Researcher: The target is a DUF7344 domain-containing protein from Natrialbaceae: MVFRCIWDMLDEIMAALANGHRRQLLVALLEHNPQEAVQTPEGVRVDGEQLANLQVEMYHNHLPRLEEAGFITWDREQHVVERGPQFEQIKPVLEVFEENANELPVDWP

The starting nanobody, numbered sequentially along its chain, is: QLQLVESGGGLVQAGGSMRLSCAASRNLDDYSMGWHRQAPGKQRELVAKIEDDRTLYADSVKGRFTISRDNTKNTVYLQMNSLKVEDTAVYYCAATDKKTFEAYWGQGTQVTVSS

A model of the two together, with the target as the first chain:
């Protein structure tokens, strides 16, 4: 297991990035820690219908997956998400995408 | 239904202190309360949360800010010490119903930290 840190993680990193909700959370964590696990459905910043859908998907799919990969630590009682023990593995990849966001599809992150 | 009104913002010199207040129109027992802030051109970010006797702080404010509540006045406070220019933002009080996740927001109060 000599090279487990970097090369074992690439497939997990790419899998994490294969969903818009996971990308948005990970990019937000890049800028500011911690983050709300689920944004409120009637906030002034986001579409309330999409937030209700997001709450279900985040709790039952995305947060468990990101936590299992170690990219986040999820405090279920406080409903917040922190950078996890493996966040430093995905951080450089997130930074490359953020630095080149103008060259990415319009729905990046 | 729940109404939140922030007060206490204004202009302060770096290194100074300021206390924000958030008056709620109802008892706070059923809500998780928090403060968020938004600087121009940036996304809104969590500053602090309080639920029951548990508090949580953003990394950027730990050791400088203290969230507290007075349930007899239905009010949540944010004591901000050792203020930095980077703390300049509109600060919003937020309440989230513990059971339904319904969210309520105040209109915000401007905090400006000058060097």
């Amino acid at each position: 297991m000599v090279f487990r840190c970097i090369w074992d993680m690439l497939d997990e990193i790419m899998a994490a990035l294969a969903n818009g909700h996971r990308r948005q959370l990970l990019v937000a964590l890049l800028e500011h820690n911690p983050q709300e696990a689920v944004q409120t459905p009637e906030g002034v910043r986001v579409d309330g219908e999409q937030l209700a859908n997001l709450q279900v998907e985040m709790y039952h799919n995305h947060l468990p997956r990101l936590e299992e990969a170690g990219f986040i630590t999820w405090d279920r009682e406080q409903h917040v998400v922190e950078r996890g023990p493996q966040f430093e593995q995905i951080k450089p990849v997130l930074e490359v995408f953020e630095e080149n966001a103008n060259e990415l599809p319009v729905d990046w992150p | 239904q729940l109404q939140l009104v922030e007060s206490g913002g204004g202009l302060v010199q770096a290194g100074g202190s300021m206390r924000l207040s958030c008056a709620a129109s109802r008892n706070l027992d059923d809500y998780s309360m928090g403060w968020h802030r938004q600087a121009p051109g940036k996304q809104r970010e969590l500053v602090a949360k309080i639920e029951d006797d548990r508090t949580l702080y953003a990394d950027s404010v730990k050791g400088r800010f203290t969230i507290s509540r007075d349930n007899t006045k239905n009010t949540v406070y944010l004591q901000m010490n050792s203020l930095k220019v980077e703390d300049t933002a509109v600060y919003y009080c937020a309440a989230t119903d513990k059971k339904t996740f319904e969210a309520y927001w105040g209109q915000g109060t401007q905090v400006t930290v000058s060097s």

Modeller: All structures and binding outcomes here are computed predictions, not measurements.

Researcher: What happens with K49G and Y57D in the binder?

Modeller: The mutant ranks far lower. Binder K49, in CDR2, forms a salt bridge with target E36 and a hydrogen bond to the backbone of target Q78, while binder Y57 only grazes target P34. The mutant cannot be placed reliably. Losing the lysine is a plausible cause, but the two mutations are not separated.

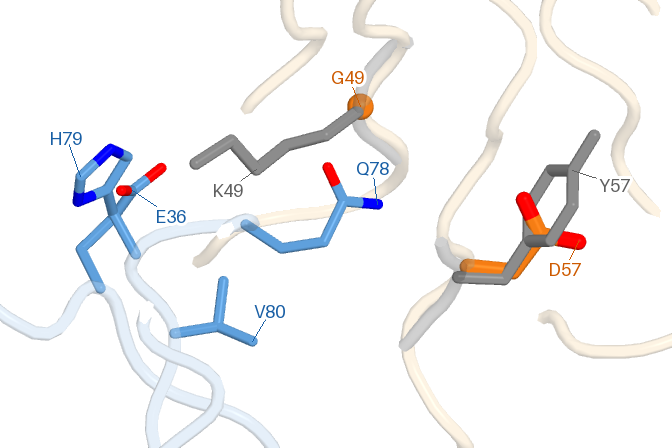
K49G and Y57D overlaid on the parent pose near target E36, Q78 and V80, with old side chains gray, new ones orange and target residues blue. Throughout, dashed lines are the polar contacts of just the one model drawn; a bond that most other predictions lack is treated as absent in the text.

Researcher: And A103T, in CDR3?

Modeller: It ranks about level with the parent sequence, which stays. The alanine just brushes target T40, and threonine finds no lasting partner, so this position seems to contribute little.

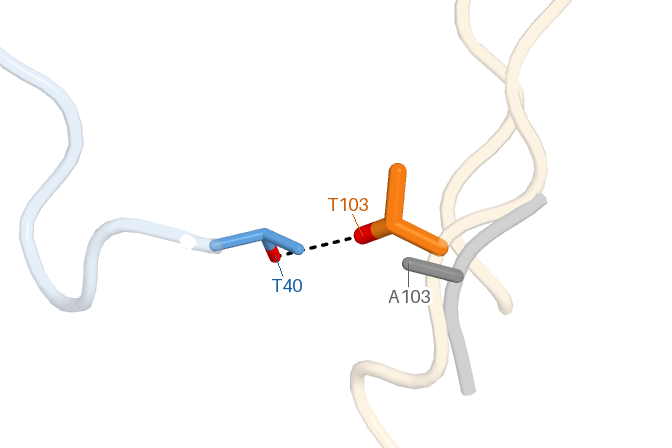
A103T beside target T40.

Researcher: How about K49L with R54Y?

Modeller: That pair ranks far lower. It removes two CDR2 salt bridges, from binder K49 to target E36 and from binder R54 to target E77, and no dependable pose emerges. These acidic target residues probably need positive partners, which neither leucine nor tyrosine supplies.

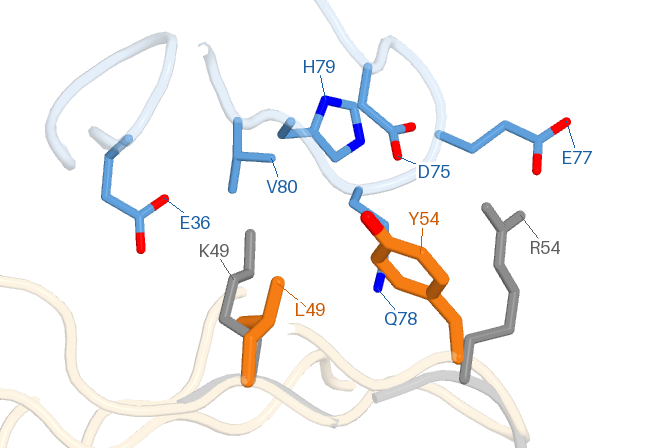
K49L and R54Y overlaid on the parent pose near target E36, D75, E77 and Q78.

Researcher: What does L56V do in CDR2?

Modeller: It ranks higher and becomes the parent sequence. Valine rests against target Q78 and V80 just as leucine does, while binder R54 stops packing against target E77. The shorter, branched side chain may fit better, though the contacts do not explain the gain.

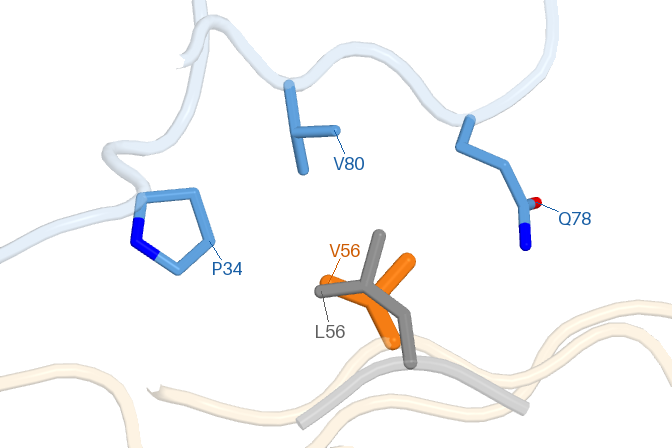
L56V near target P34, Q78 and V80.

Researcher: What about E51L with F101L?

Modeller: The mutant ranks higher, and both mutations carry forward. In CDR2, binder E51 hardly reaches the target, whereas leucine lies against target E77 and Q78 and makes a backbone hydrogen bond to Q78. In CDR3, F101 meets target Q55, while leucine also reaches target Y59 and H79. Binder R54 gains a salt bridge to target D75 and binder S32 a hydrogen bond to target Q78, although some packing elsewhere goes. Removing a negative charge near an acidic loop may help, but neither mutation can take the credit alone.

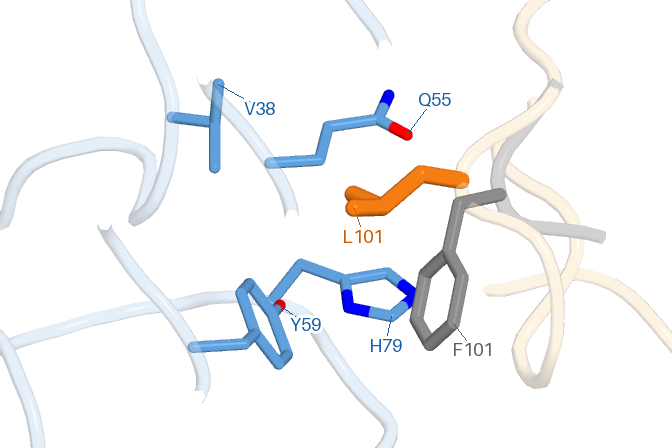
F101L near target V38, Q55, Y59 and H79, with the old binder overlaid on the new pose.

Researcher: And I50H with L101T?

Modeller: Together they rank lower. Histidine, like isoleucine at this CDR2 position, only skims target Q78. Binder T101 hydrogen-bonds to target Q55 and still meets H79, but no longer Y59. Reduced hydrophobic packing could matter, as could the histidine.

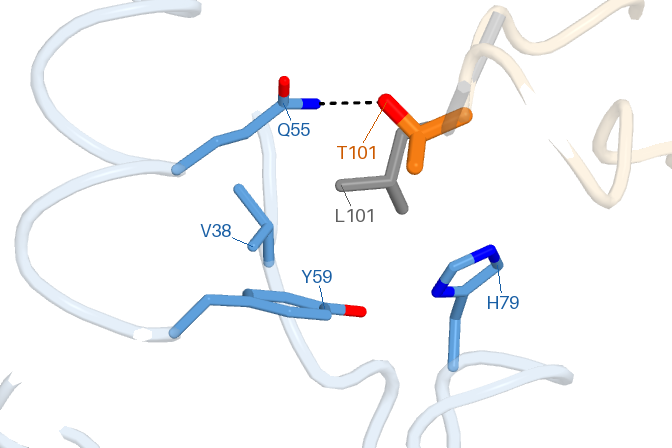
L101T near target V38, Q55, Y59 and H79.

Researcher: How do S32F and V56F fare?

Modeller: They rank far lower. In the parent sequence, S32 in CDR1 hydrogen-bonds to target Q78, and binder V56 sits against target P34. With two phenylalanines, the binder has no convincing placement. Either ring may crowd the interface.

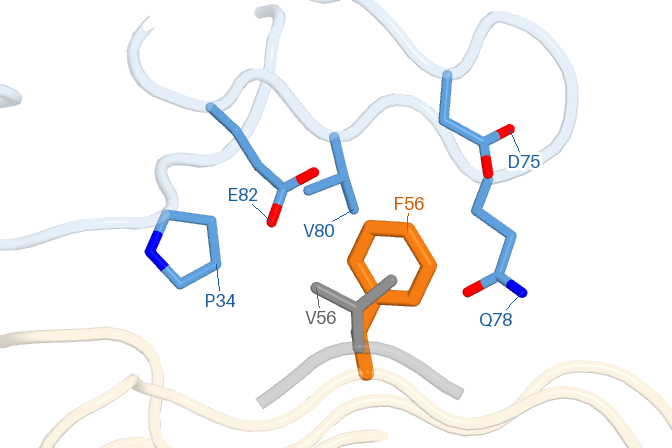
V56F near target P34, Q78, V80 and E82.

Researcher: What about L51Y in the binder?

Modeller: Tyrosine ranks lower. It still lies against target E77 and Q78, but the backbone hydrogen bond to Q78 disappears, and binder L46 leaves target V80. The larger ring may hold the backbone out of position.

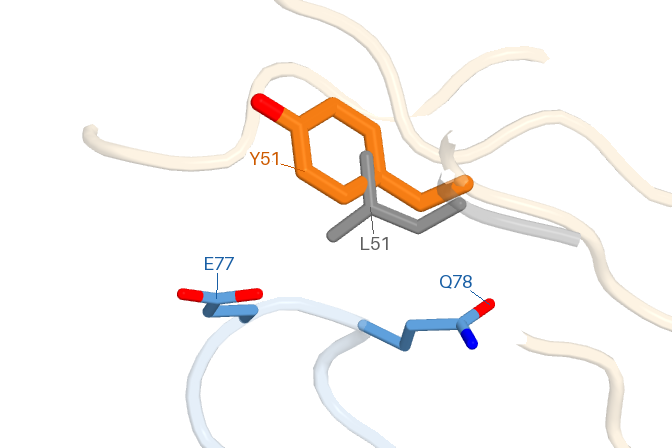
L51Y beside target E77 and Q78.

Researcher: And I50G?

Modeller: This ranks lower too. Both residues only graze target Q78, but contacts shift around them: binder L46 and K49 lose target V80, and binder L51 loses target E77, despite new framework contacts with target H32. Glycine may leave CDR2 too flexible.

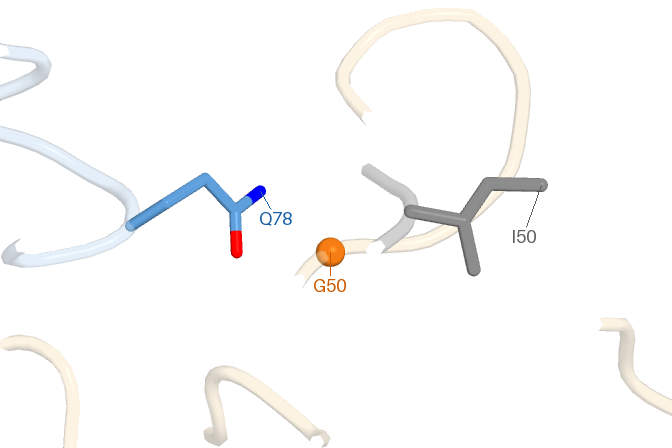
I50G beside target Q78.

Researcher: What does I50Y give?

Modeller: A lower rank. Tyrosine loses even isoleucine's faint contact with target Q78. Binder L101 parts from target Y59, while binder E45 gains packing against target H32. The effect looks indirect, perhaps from accommodating a bulky ring.

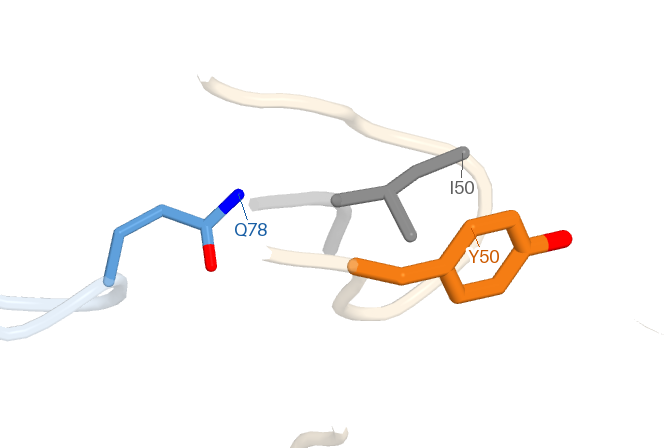
I50Y near target Q78.

Researcher: How does R54G compare?

Modeller: It ranks below the parent sequence. Arginine's salt bridges to target D75 and E77 give way to a glancing contact with Q78. Hydrogen bonds from binder S32 to target Q78 and binder H36 to target E36 also vanish. This suggests that the arginine anchors CDR2 on the acidic patch.

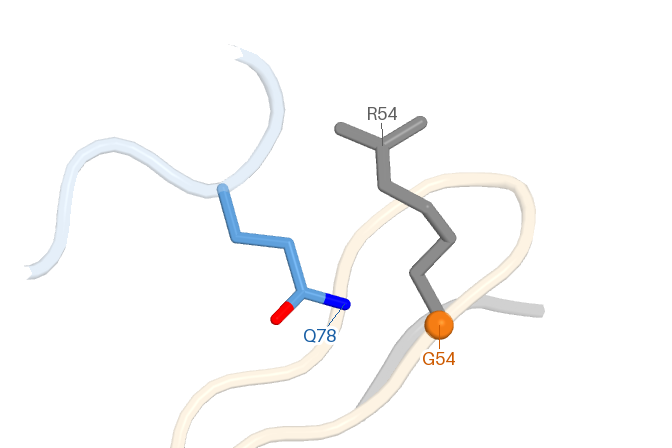
R54G near target Q78, with the old binder overlaid on the new pose.

Researcher: And V56L with D97L?

Modeller: The rank is essentially unchanged, and neither is kept. Binder position 56 trades target P34 for Q78 and V80. In CDR3, position 97 retains its hydrogen bond to target H79, which uses the binder backbone and so need not depend on aspartate. Opposing effects could be hidden in the pair.

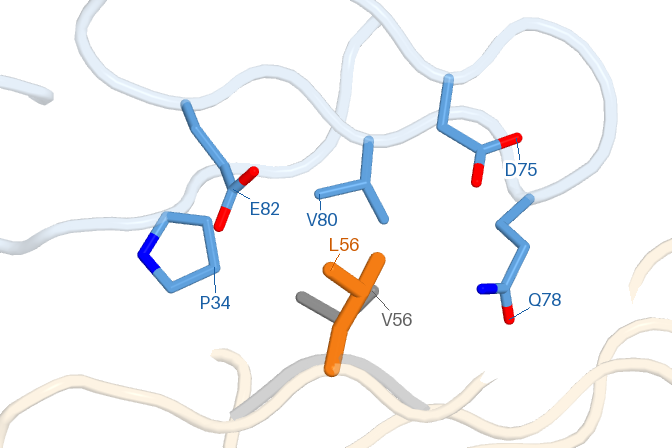
V56L near target P34, Q78, V80 and E82.

Researcher: What about I50T?

Modeller: It ranks higher and joins the parent sequence. A marginal contact with target Q78 becomes a backbone hydrogen bond. Binder V56 also reaches target E82, and the backbone of binder K99 bonds to target Q55. These gains apparently outweigh binder L101 losing target Y59 and binder D52 approaching the like-charged target E77. Unlike glycine, histidine or tyrosine, threonine shares isoleucine's branching near the backbone, so it may preserve the local shape with less bulk.

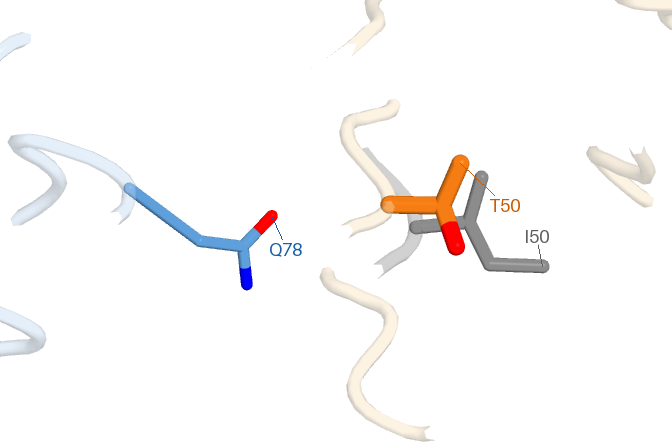
I50T beside target Q78.

Researcher: How does S32T fare?

Modeller: It ranks far lower. Serine nestles against target Q78 and hydrogen-bonds to it, while threonine scarcely meets target E77 or Q78. Binder T50 also loses its bond to Q78. The hydroxyl remains, so the extra methyl group probably spoils a close fit.

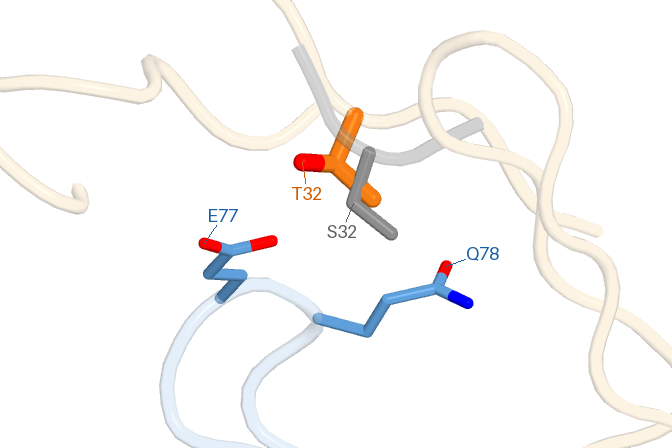
S32T beside target E77 and Q78.

Researcher: And V56L on its own?

Modeller: This mutant ranks far lower. Valine now touches target P34, V80 and E82, whereas leucine meets Q78 and V80. That agrees with the earlier preference for valine. The level result alongside D97L may reflect that second mutation or the different parent sequence.

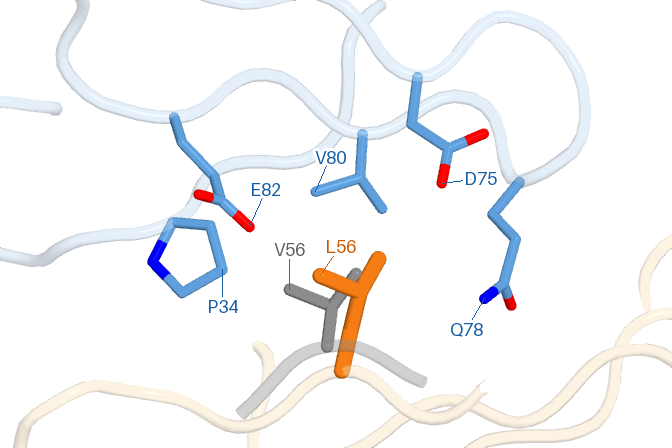
V56L among target P34, Q78, V80 and E82.

Researcher: What happens with R54K and D97N?

Modeller: The rank falls sharply. Lysine keeps the salt bridge to target E77 but not D75, and binder N97 loses the backbone bond to target H79. Binder S32 and T50 also lose their bonds to target Q78. Arginine's broad charged group may span two acids better, but either mutation could be responsible.

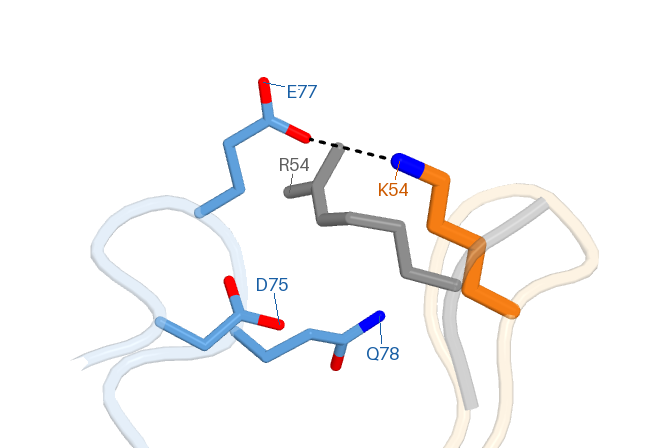
R54K near target D75, E77 and Q78.

Researcher: Which design ranks highest overall?

Modeller: The one carrying I50T, E51L, L56V and F101L, which ranks far above the start and has a confidently predicted interface: QLQLVESGGGLVQAGGSMRLSCAASRNLDDYSMGWHRQAPGKQRELVAKTLDDRTVYADSVKGRFTISRDNTKNTVYLQMNSLKVEDTAVYYCAATDKKTLEAYWGQGTQVTVSS

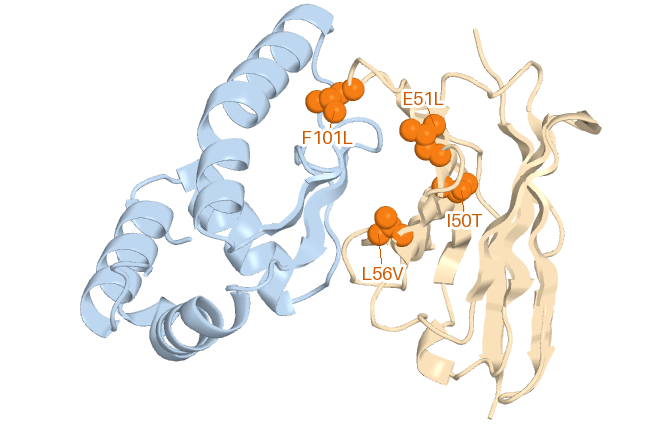
The final complex, with the target pale blue, the binder pale orange and side chains that differ from the start as orange spheres.

Researcher: So what does this target want from a binder?

Modeller: The predictions favor positive partners for its acidic residues: binder K49 for target E36, and binder R54 for target D75 and E77. Around target Q78, they favor a small serine at binder position 32, a compact, branched threonine at 50 and leucine at 51. Valine at binder position 56 suits target P34, V80 and E82.

In the modelled complex, the CDR3 backbone bonds to target H79 and Q55, and binder L101 packs against target V38, L51, Q55 and H79, although its benefit is never isolated. Framework residues H36, Q38, E45 and D59 add hydrogen bonds, and L46 adds packing, but none of these is varied.

The predictions disfavor removing the positive charges, enlarging binder positions 32 or 56, placing glycine or a ring at 50, and placing tyrosine at 51.